# Binder design against Fe2+ transport system protein A: the strand edge and the helix beside it

The target is Fe2+ transport system protein A (FeoA) from unclassified Rhodospirillaceae, a small protein linked to bacterial uptake of ferrous iron. The binder covers a surface with two characters. One part is a helix face made of Ala29, Leu30, Asn33, Leu34 and Met37, which is mostly greasy with one polar residue. The other is a strand, Tyr64 to Leu68, whose backbone is open to pairing. Around these lie Pro56 and Ile58, which are hydrophobic, and the charged residues Arg49, Arg69 and Asp72.

The structures and binding effects described here are all model predictions, and experiments could show something different.

Target sequence: MQNSQMEALTLADLGPGQSGCVVKVADDALGHNLAAMGLVRGATVSLNRTAPMGNPRIYAIKGYQLSLRNEDARKVLLRLS

Starting binder sequence: DEEDEDEEIKEELKFKLREAFKSKKLSIDEIEIKVSPLADGNLLVILVVKDGDQIFVFMTTVTPEEIENIDPAFTPDAFEEILKALQ

The starting binder is an 87-residue minibinder. Its third strand, around Ile55 to Thr61, lines up with the target's strand, and the backbones of Ile55, Val57 and Met59 hydrogen-bond with Gln65 and Ser67. Leu44 and Ile46, on the second strand, face the target's helix. The binder's last helix reaches Pro56, Ile58 and Arg49. Each round below applies its substitutions to the working design, meaning the best design so far.

## Round 1: F58W

Given F58W, the variant is expected to equal the working design in binding the target, so the working design stays as it is. Phe58 sits on the third strand and packs against the target's Pro56 and Ser67. Trp58 keeps Ser67 but loses the steady contact with Pro56. Both side chains are large and aromatic, which may be why the exchange costs little.

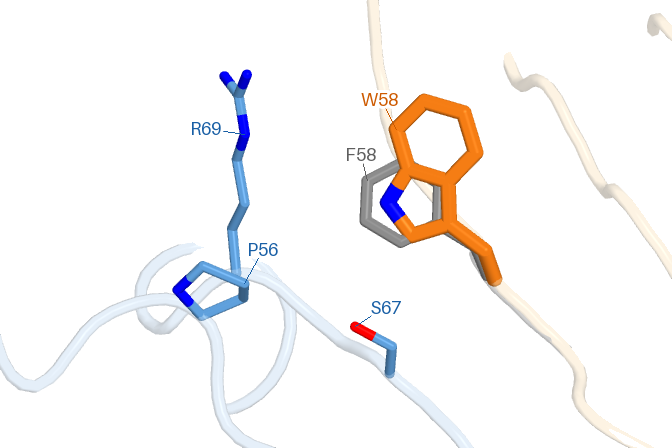
Close-up of F58W, with the old side chain in gray, the new one in orange and the target's Pro56, Ser67 and Arg69 in blue. Here and below, any dashes link polar atoms that lie close in one sampled model; the text counts only contacts that most of the models share.

## Round 2: A73Y

Assuming the binder acquires A73Y, the complex with the target is predicted to be as stable as before, and the substitution is not carried forward. Ala73 lies in the loop before the last helix and has no steady contact with the target. Tyr73 is long enough to pack against the target's Arg69. This added contact brings no predicted gain, and the contacts alone do not say why.

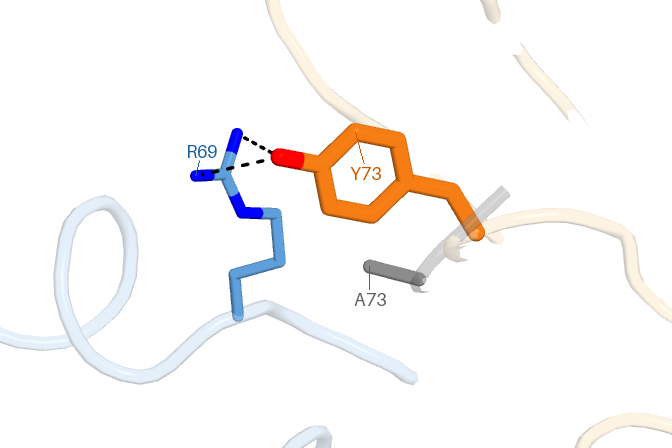
Close-up of A73Y near the target's Arg69, with the old binder laid onto the new pose.

## Round 3: L38M/T60A/E81T

In the L38M/T60A/E81T variant, the interaction with the target is predicted to be strengthened, and all three substitutions enter the working design. At position 38, on the first strand, Leu and Met alike make only glancing contact with the target's helix. Thr60, on the third strand, gives up its hydrogen bond to Arg69, and Ala60 only grazes Arg69 and Asp72. On the last helix, Glu81 lightly touches Pro52, while Thr81 packs against Pro56 and Ile58. Losing a charge beside these hydrophobic residues plausibly helps, but the three changes arrive together and none can be credited alone.

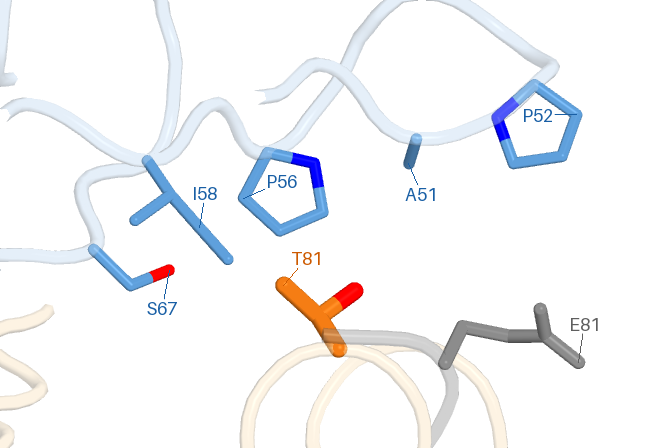
Close-up of E81T, with the target's Ala51, Pro52, Pro56, Ile58 and Ser67.

## Round 4: L44E/E66Q/K84R

The L44E/E66Q/K84R variant shows much poorer predicted binding, and the working design is kept. Before the change, Leu44 packs against the target's Ala29, Leu30 and Asn33, Glu66 forms a salt bridge with Arg69, and Lys84 brushes Arg49. Afterwards the model cannot place the binder reliably, so no new contacts can be read. A negative charge facing Ala29 and Leu30 is a likely contributor, though the neutral Gln66 also gives up a charge that pairs with Arg69, and the round does not separate the three.

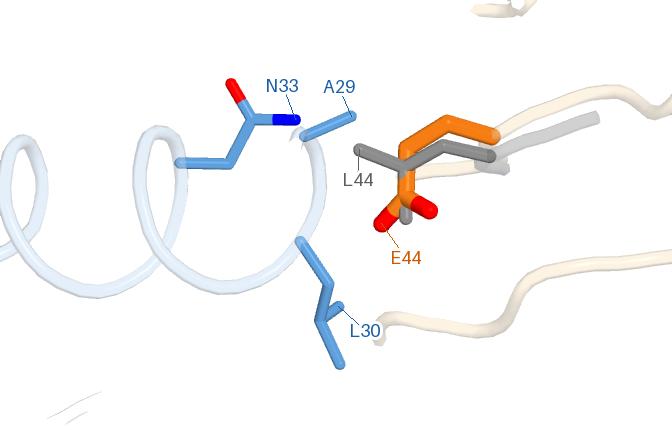
Close-up of L44E, with the target's Ala29, Leu30 and Asn33.

## Round 5: I55F/A85I

Given I55F/A85I, the variant is expected to equal the working design in binding the target, and neither substitution is kept. Ile55 packs against the target's Tyr64 and pairs through its backbone with Gln65, and Phe55 does both as well. On the last helix, Ala85 skims Arg49 and Ile58, while the bulkier Ile85 packs properly on Ile58. The main contacts at position 55 survive, which fits an even result, although the fuller contact at 85 adds nothing visible.

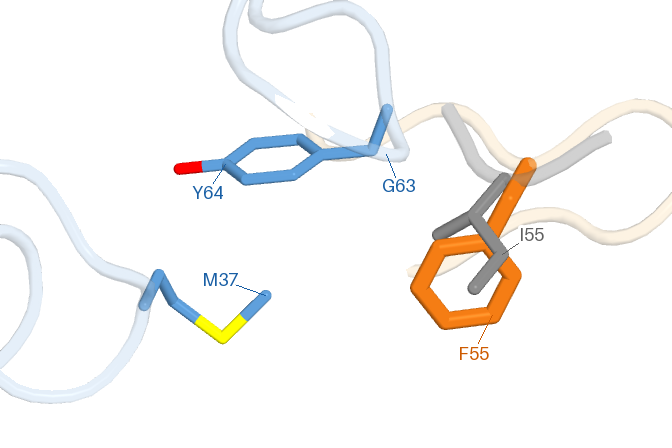
Close-up of I55F, with the target's Met37, Gly63 and Tyr64.

## Round 6: K34R/F56R/E66F

Assuming the binder acquires K34R/F56R/E66F, the complex with the target is predicted to be less stable, and the working design stands. Lys34, on the first strand, only grazes Asn33, and Arg34 has no steady contact. Phe56, on the third strand, packs against Gln65, whereas Arg56 hardly reaches it. In the loop, Phe66 cannot replace the salt bridge between Glu66 and the target's Arg69. The loss of that charge pair is a reasonable suspect, but the combination hides each share.

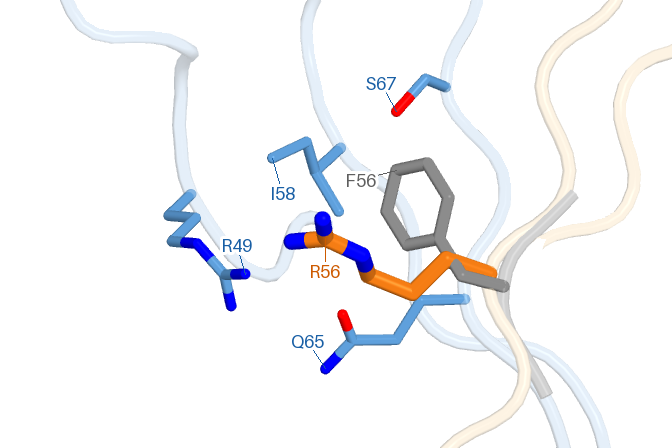
Close-up of F56R, with the target's Arg49, Ile58, Gln65 and Ser67.

## Round 7: I55T

In the I55T variant, the interaction with the target is predicted to be preserved, and the working design keeps Ile55. Thr55 is smaller and more polar than Ile55, yet it still packs against the target's Tyr64 and holds the backbone pairing with Gln65. As that pairing does not depend on a particular side chain, it may explain the tolerance here.

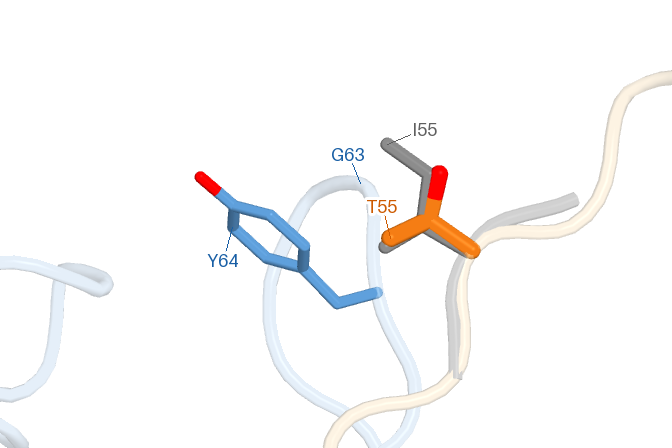
Close-up of I55T, with the target's Gly63 and Tyr64.

## Round 8: L44A/V57M

The L44A/V57M variant shows much poorer binding in the predictions, and it is set aside. Ala44 still packs against the target's Ala29 and Leu30 but loses Asn33, which Leu44 covers. Val57, at the centre of the third strand, packs against Met37, Tyr64 and Leu66; Met57 keeps the first two and the backbone pairing with Gln65 and Ser67, but drops Leu66. The short Ala side chain probably leaves the helix face less well filled, though the two changes are not tested apart.

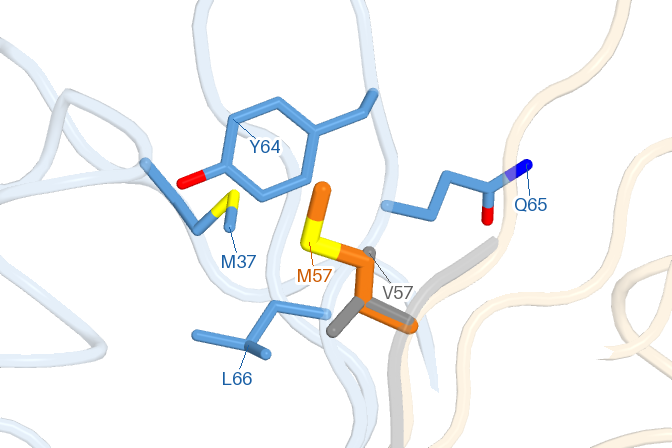
Close-up of V57M, with the target's Met37, Tyr64, Gln65 and Leu66.

## Round 9: I55M/F56H

Given I55M/F56H, the variant is expected to equal the working design in binding the target, which therefore does not change. Met55 retains the packing on Tyr64 and the backbone pairing with Gln65. His56 still packs against Gln65, as Phe56 does. His is smaller and more polar than Phe but also aromatic, and Gln65 is itself polar, so the swap is plausibly a mild one.

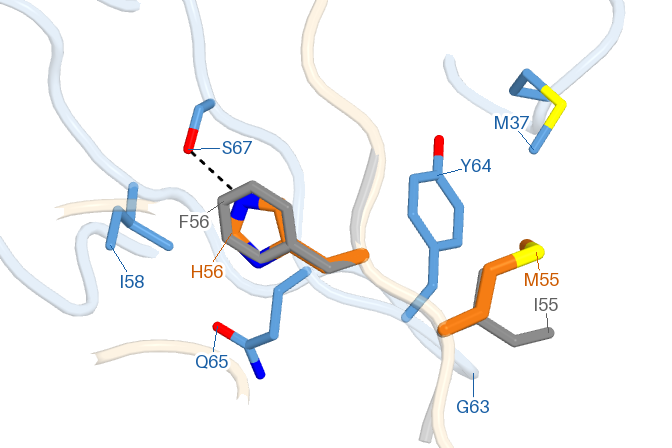
Close-up of I55M and F56H, with the target's Met37, Ile58, Gly63, Tyr64, Gln65 and Ser67.

## Round 10: M38H/F58Y/M59R

Assuming the binder acquires M38H/F58Y/M59R, the complex with the target is predicted to be far less stable, and the working design remains. Met38 makes only light contact with Asp28, Ala29 and Leu30, and Phe58 packs against Ser67. Met59 does more, packing against Leu30, Asn33, Leu34 and Met37 while its backbone pairs with Ser67. With the three changes, the model no longer settles on a dependable placement. Putting a charged Arg where Met59 meets so many hydrophobic residues is the likeliest problem, but this round cannot prove it.

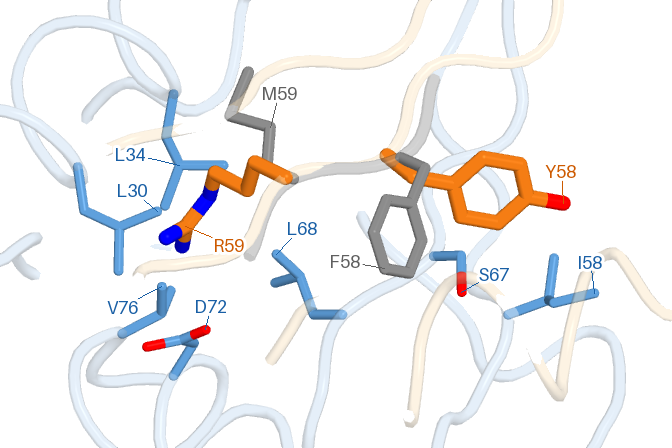
Close-up of M59R and F58Y, with the variant laid onto the earlier design's pose and the target's Leu30, Leu34, Ile58, Ser67, Leu68, Asp72 and Val76.

## Round 11: K34F/F56L

In the K34F/F56L variant, the interaction with the target is predicted to be preserved, and neither substitution is adopted. Phe34 lacks even the slight contact that Lys34 has with Asn33. Leu56 only skims Gln65, where Phe56 packs against it. Neither loss appears to matter much, perhaps because Leu56 is still hydrophobic and position 34 contributes little to begin with.

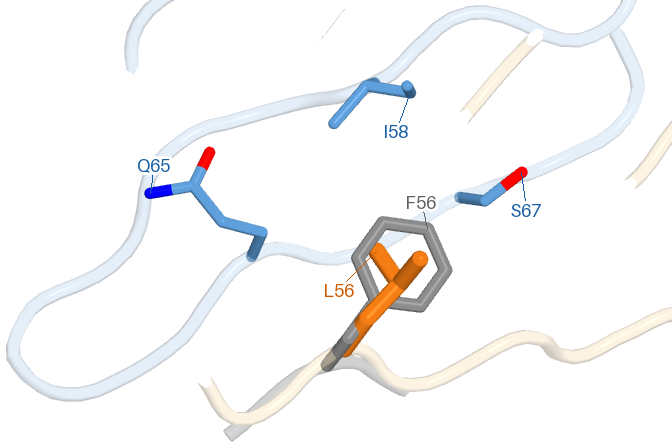
Close-up of F56L, with the target's Ile58, Gln65 and Ser67.

## Round 12: L44R

The L44R variant shows much poorer predicted binding, and Leu44 stays in the working design. This round tests position 44 alone. Leu44 packs against the target's Ala29, Leu30 and Asn33; with Arg44 the model finds no pose it can trust. A long, charged side chain is probably a poor match for a site lined by Ala29 and Leu30.

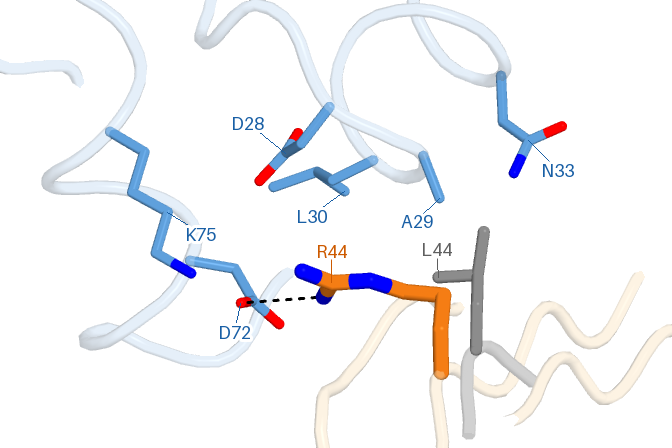
Close-up of L44R, with the target's Asp28, Ala29, Leu30, Asn33, Asp72 and Lys75.

## Round 13: D77E

Given D77E, the variant is expected to equal the working design in binding the target, and Asp77 is retained. In this version of the complex, position 77 on the last helix has no steady contact with the target, whether Asp or Glu. Elsewhere, the binder's Met59 gains packing on Leu66. The two residues carry the same charge and differ by only a little length, in keeping with an even result.

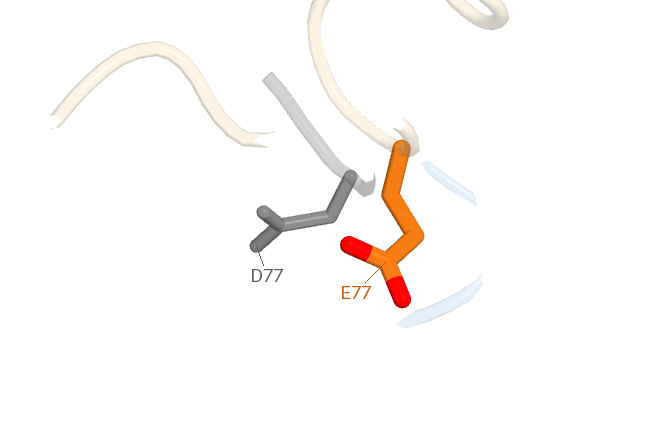
Close-up of D77E, where no target residue is near enough to be drawn.

## Round 14: K84L

Assuming the binder acquires K84L, the complex with the target is predicted to be more stable, and Leu84 joins the working design. Lys84, on the last helix, barely meets the target's Arg49. Leu84 packs against Ile58, and its backbone hydrogen-bonds to Arg49. Nearby, Phe58 and Asp77 now pack against Pro56, and Thr81 hydrogen-bonds to Ser67. Exchanging a positive charge near Arg49 for a hydrophobic side chain beside Ile58 is a plausible source of the gain.

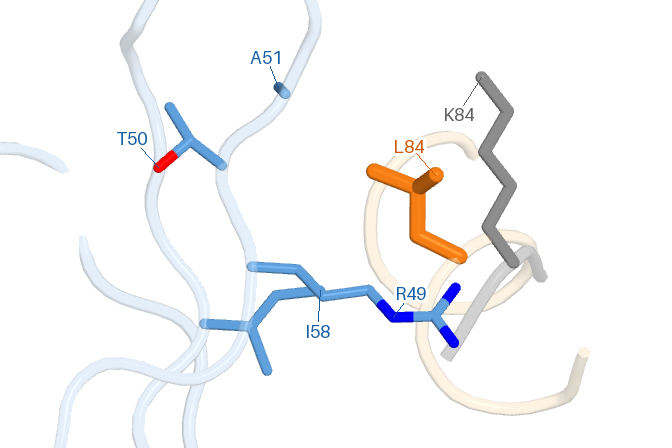
Close-up of K84L, with the target's Arg49, Thr50, Ala51 and Ile58.

## Round 15: D77E with Leu84 in place

In the D77E variant, the interaction with the target is predicted to be preserved, so the working design still carries Asp77. With Leu84 present, Asp77 packs against Pro56 and forms a salt bridge with Arg69. Glu77 makes the same two contacts. Since the charge is unchanged, the salt bridge can persist, which may be why little shifts.

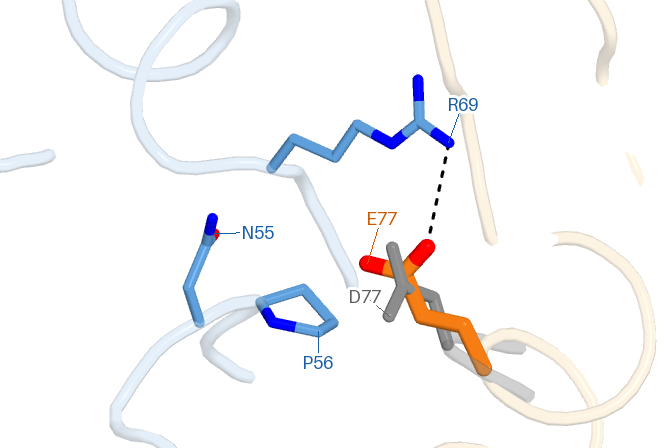
Close-up of D77E, with the target's Asn55, Pro56 and Arg69.

## Round 16: F58W/D77E

The F58W/D77E variant shows better predicted binding, and both substitutions are carried forward. Trp58 packs against Ser67 but not Pro56, which Phe58 also touches. Glu77 keeps its packing on Pro56 and its salt bridge with Arg69. Around them, Met59 gains Leu68 and Ala85 gains Ile58, while Met38 loses Asp28 and Thr81 loses its hydrogen bond to Ser67. D77E alone is neutral in this same background, so the gain needs Trp58, by itself or together with Glu77. F58W is not tested alone here, and the mixed contacts do not settle the reason.

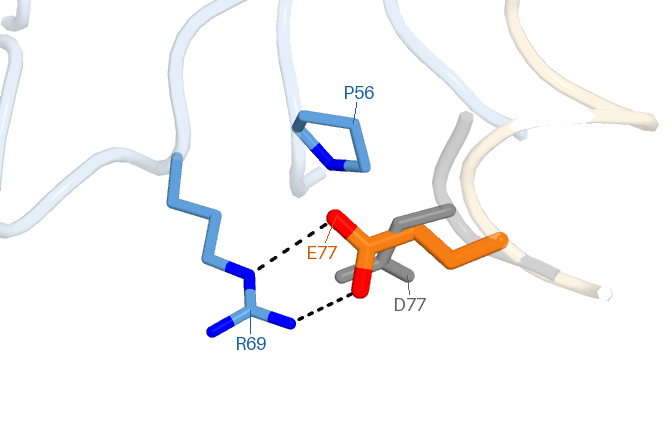
Close-up of D77E, with the target's Pro56 and Arg69.

## Round 17: D71V

Given D71V, the variant is expected to fall short of the working design in binding the target, and Asp71 is kept. Position 71 lies in the loop before the last helix and has no steady contact with the target as either Asp or Val. The binder's Phe74 even gains packing on Arg69. The contacts therefore do not explain the loss.

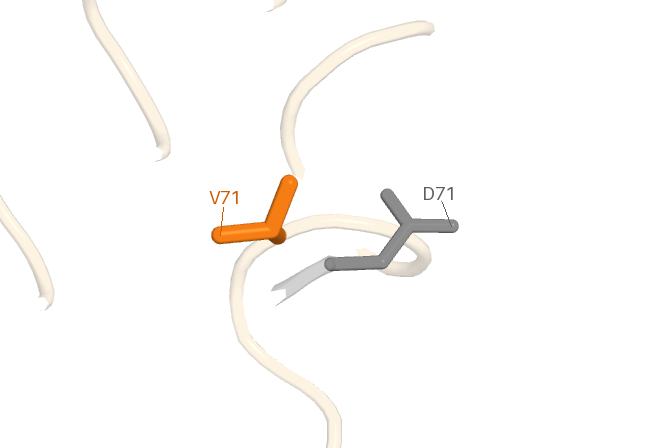
Close-up of D71V, with the old binder laid onto the new pose and no target residue near enough to be drawn.

## The best design

The best design is the one from round 16. It carries L38M, F58W, T60A, D77E, E81T and K84L, and is predicted to bind far better than the starting binder.

Final binder sequence: DEEDEDEEIKEELKFKLREAFKSKKLSIDEIEIKVSPMADGNLLVILVVKDGDQIFVWMATVTPEEIENIDPAFTPEAFETILLALQ

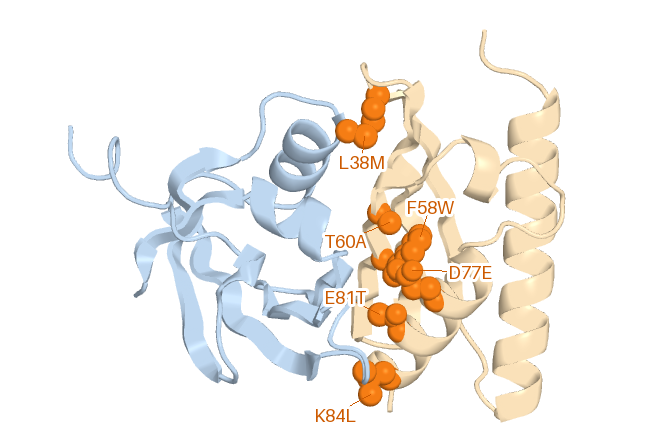
The whole final complex, with the target in pale blue, the binder in pale orange and the side chains that differ from the start as orange spheres.

## What this target wants from a binder

The predictions favor a strand that pairs with the target's Gln65 and Ser67 through the backbones of residues 55, 57 and 59. Position 55 is forgiving: Thr is neutral alone, and Phe and Met are neutral in company. Position 56 accepts Leu or His in neutral combinations, while Arg appears only in a combination that does worse.

Against the target's helix, position 44 calls for Leu. Arg fails there by itself, and Glu and Ala both appear in variants that do much worse. Met59 and Val57 also look worth keeping, though their replacements are tested only alongside others.

On the last helix, Leu84 beside Ile58 is the clearest single gain. Thr81 may help in the same area, but it arrives with two other changes. An acid at position 77 suits Arg69, and Asp and Glu are equivalent when exchanged alone. Trp58 is neutral in the early background and part of a gain in the later one, so its value may depend on its neighbours.

In the loops, Glu66 is best left to pair with Arg69, since both variants that lose it do worse, though never on that change alone. Asp71 is also best left in place, for reasons the contacts do not show. Above all, the predictions advise against charge facing Ala29 and Leu30, and they show that an extra contact, such as Tyr73 on Arg69, does not guarantee a gain.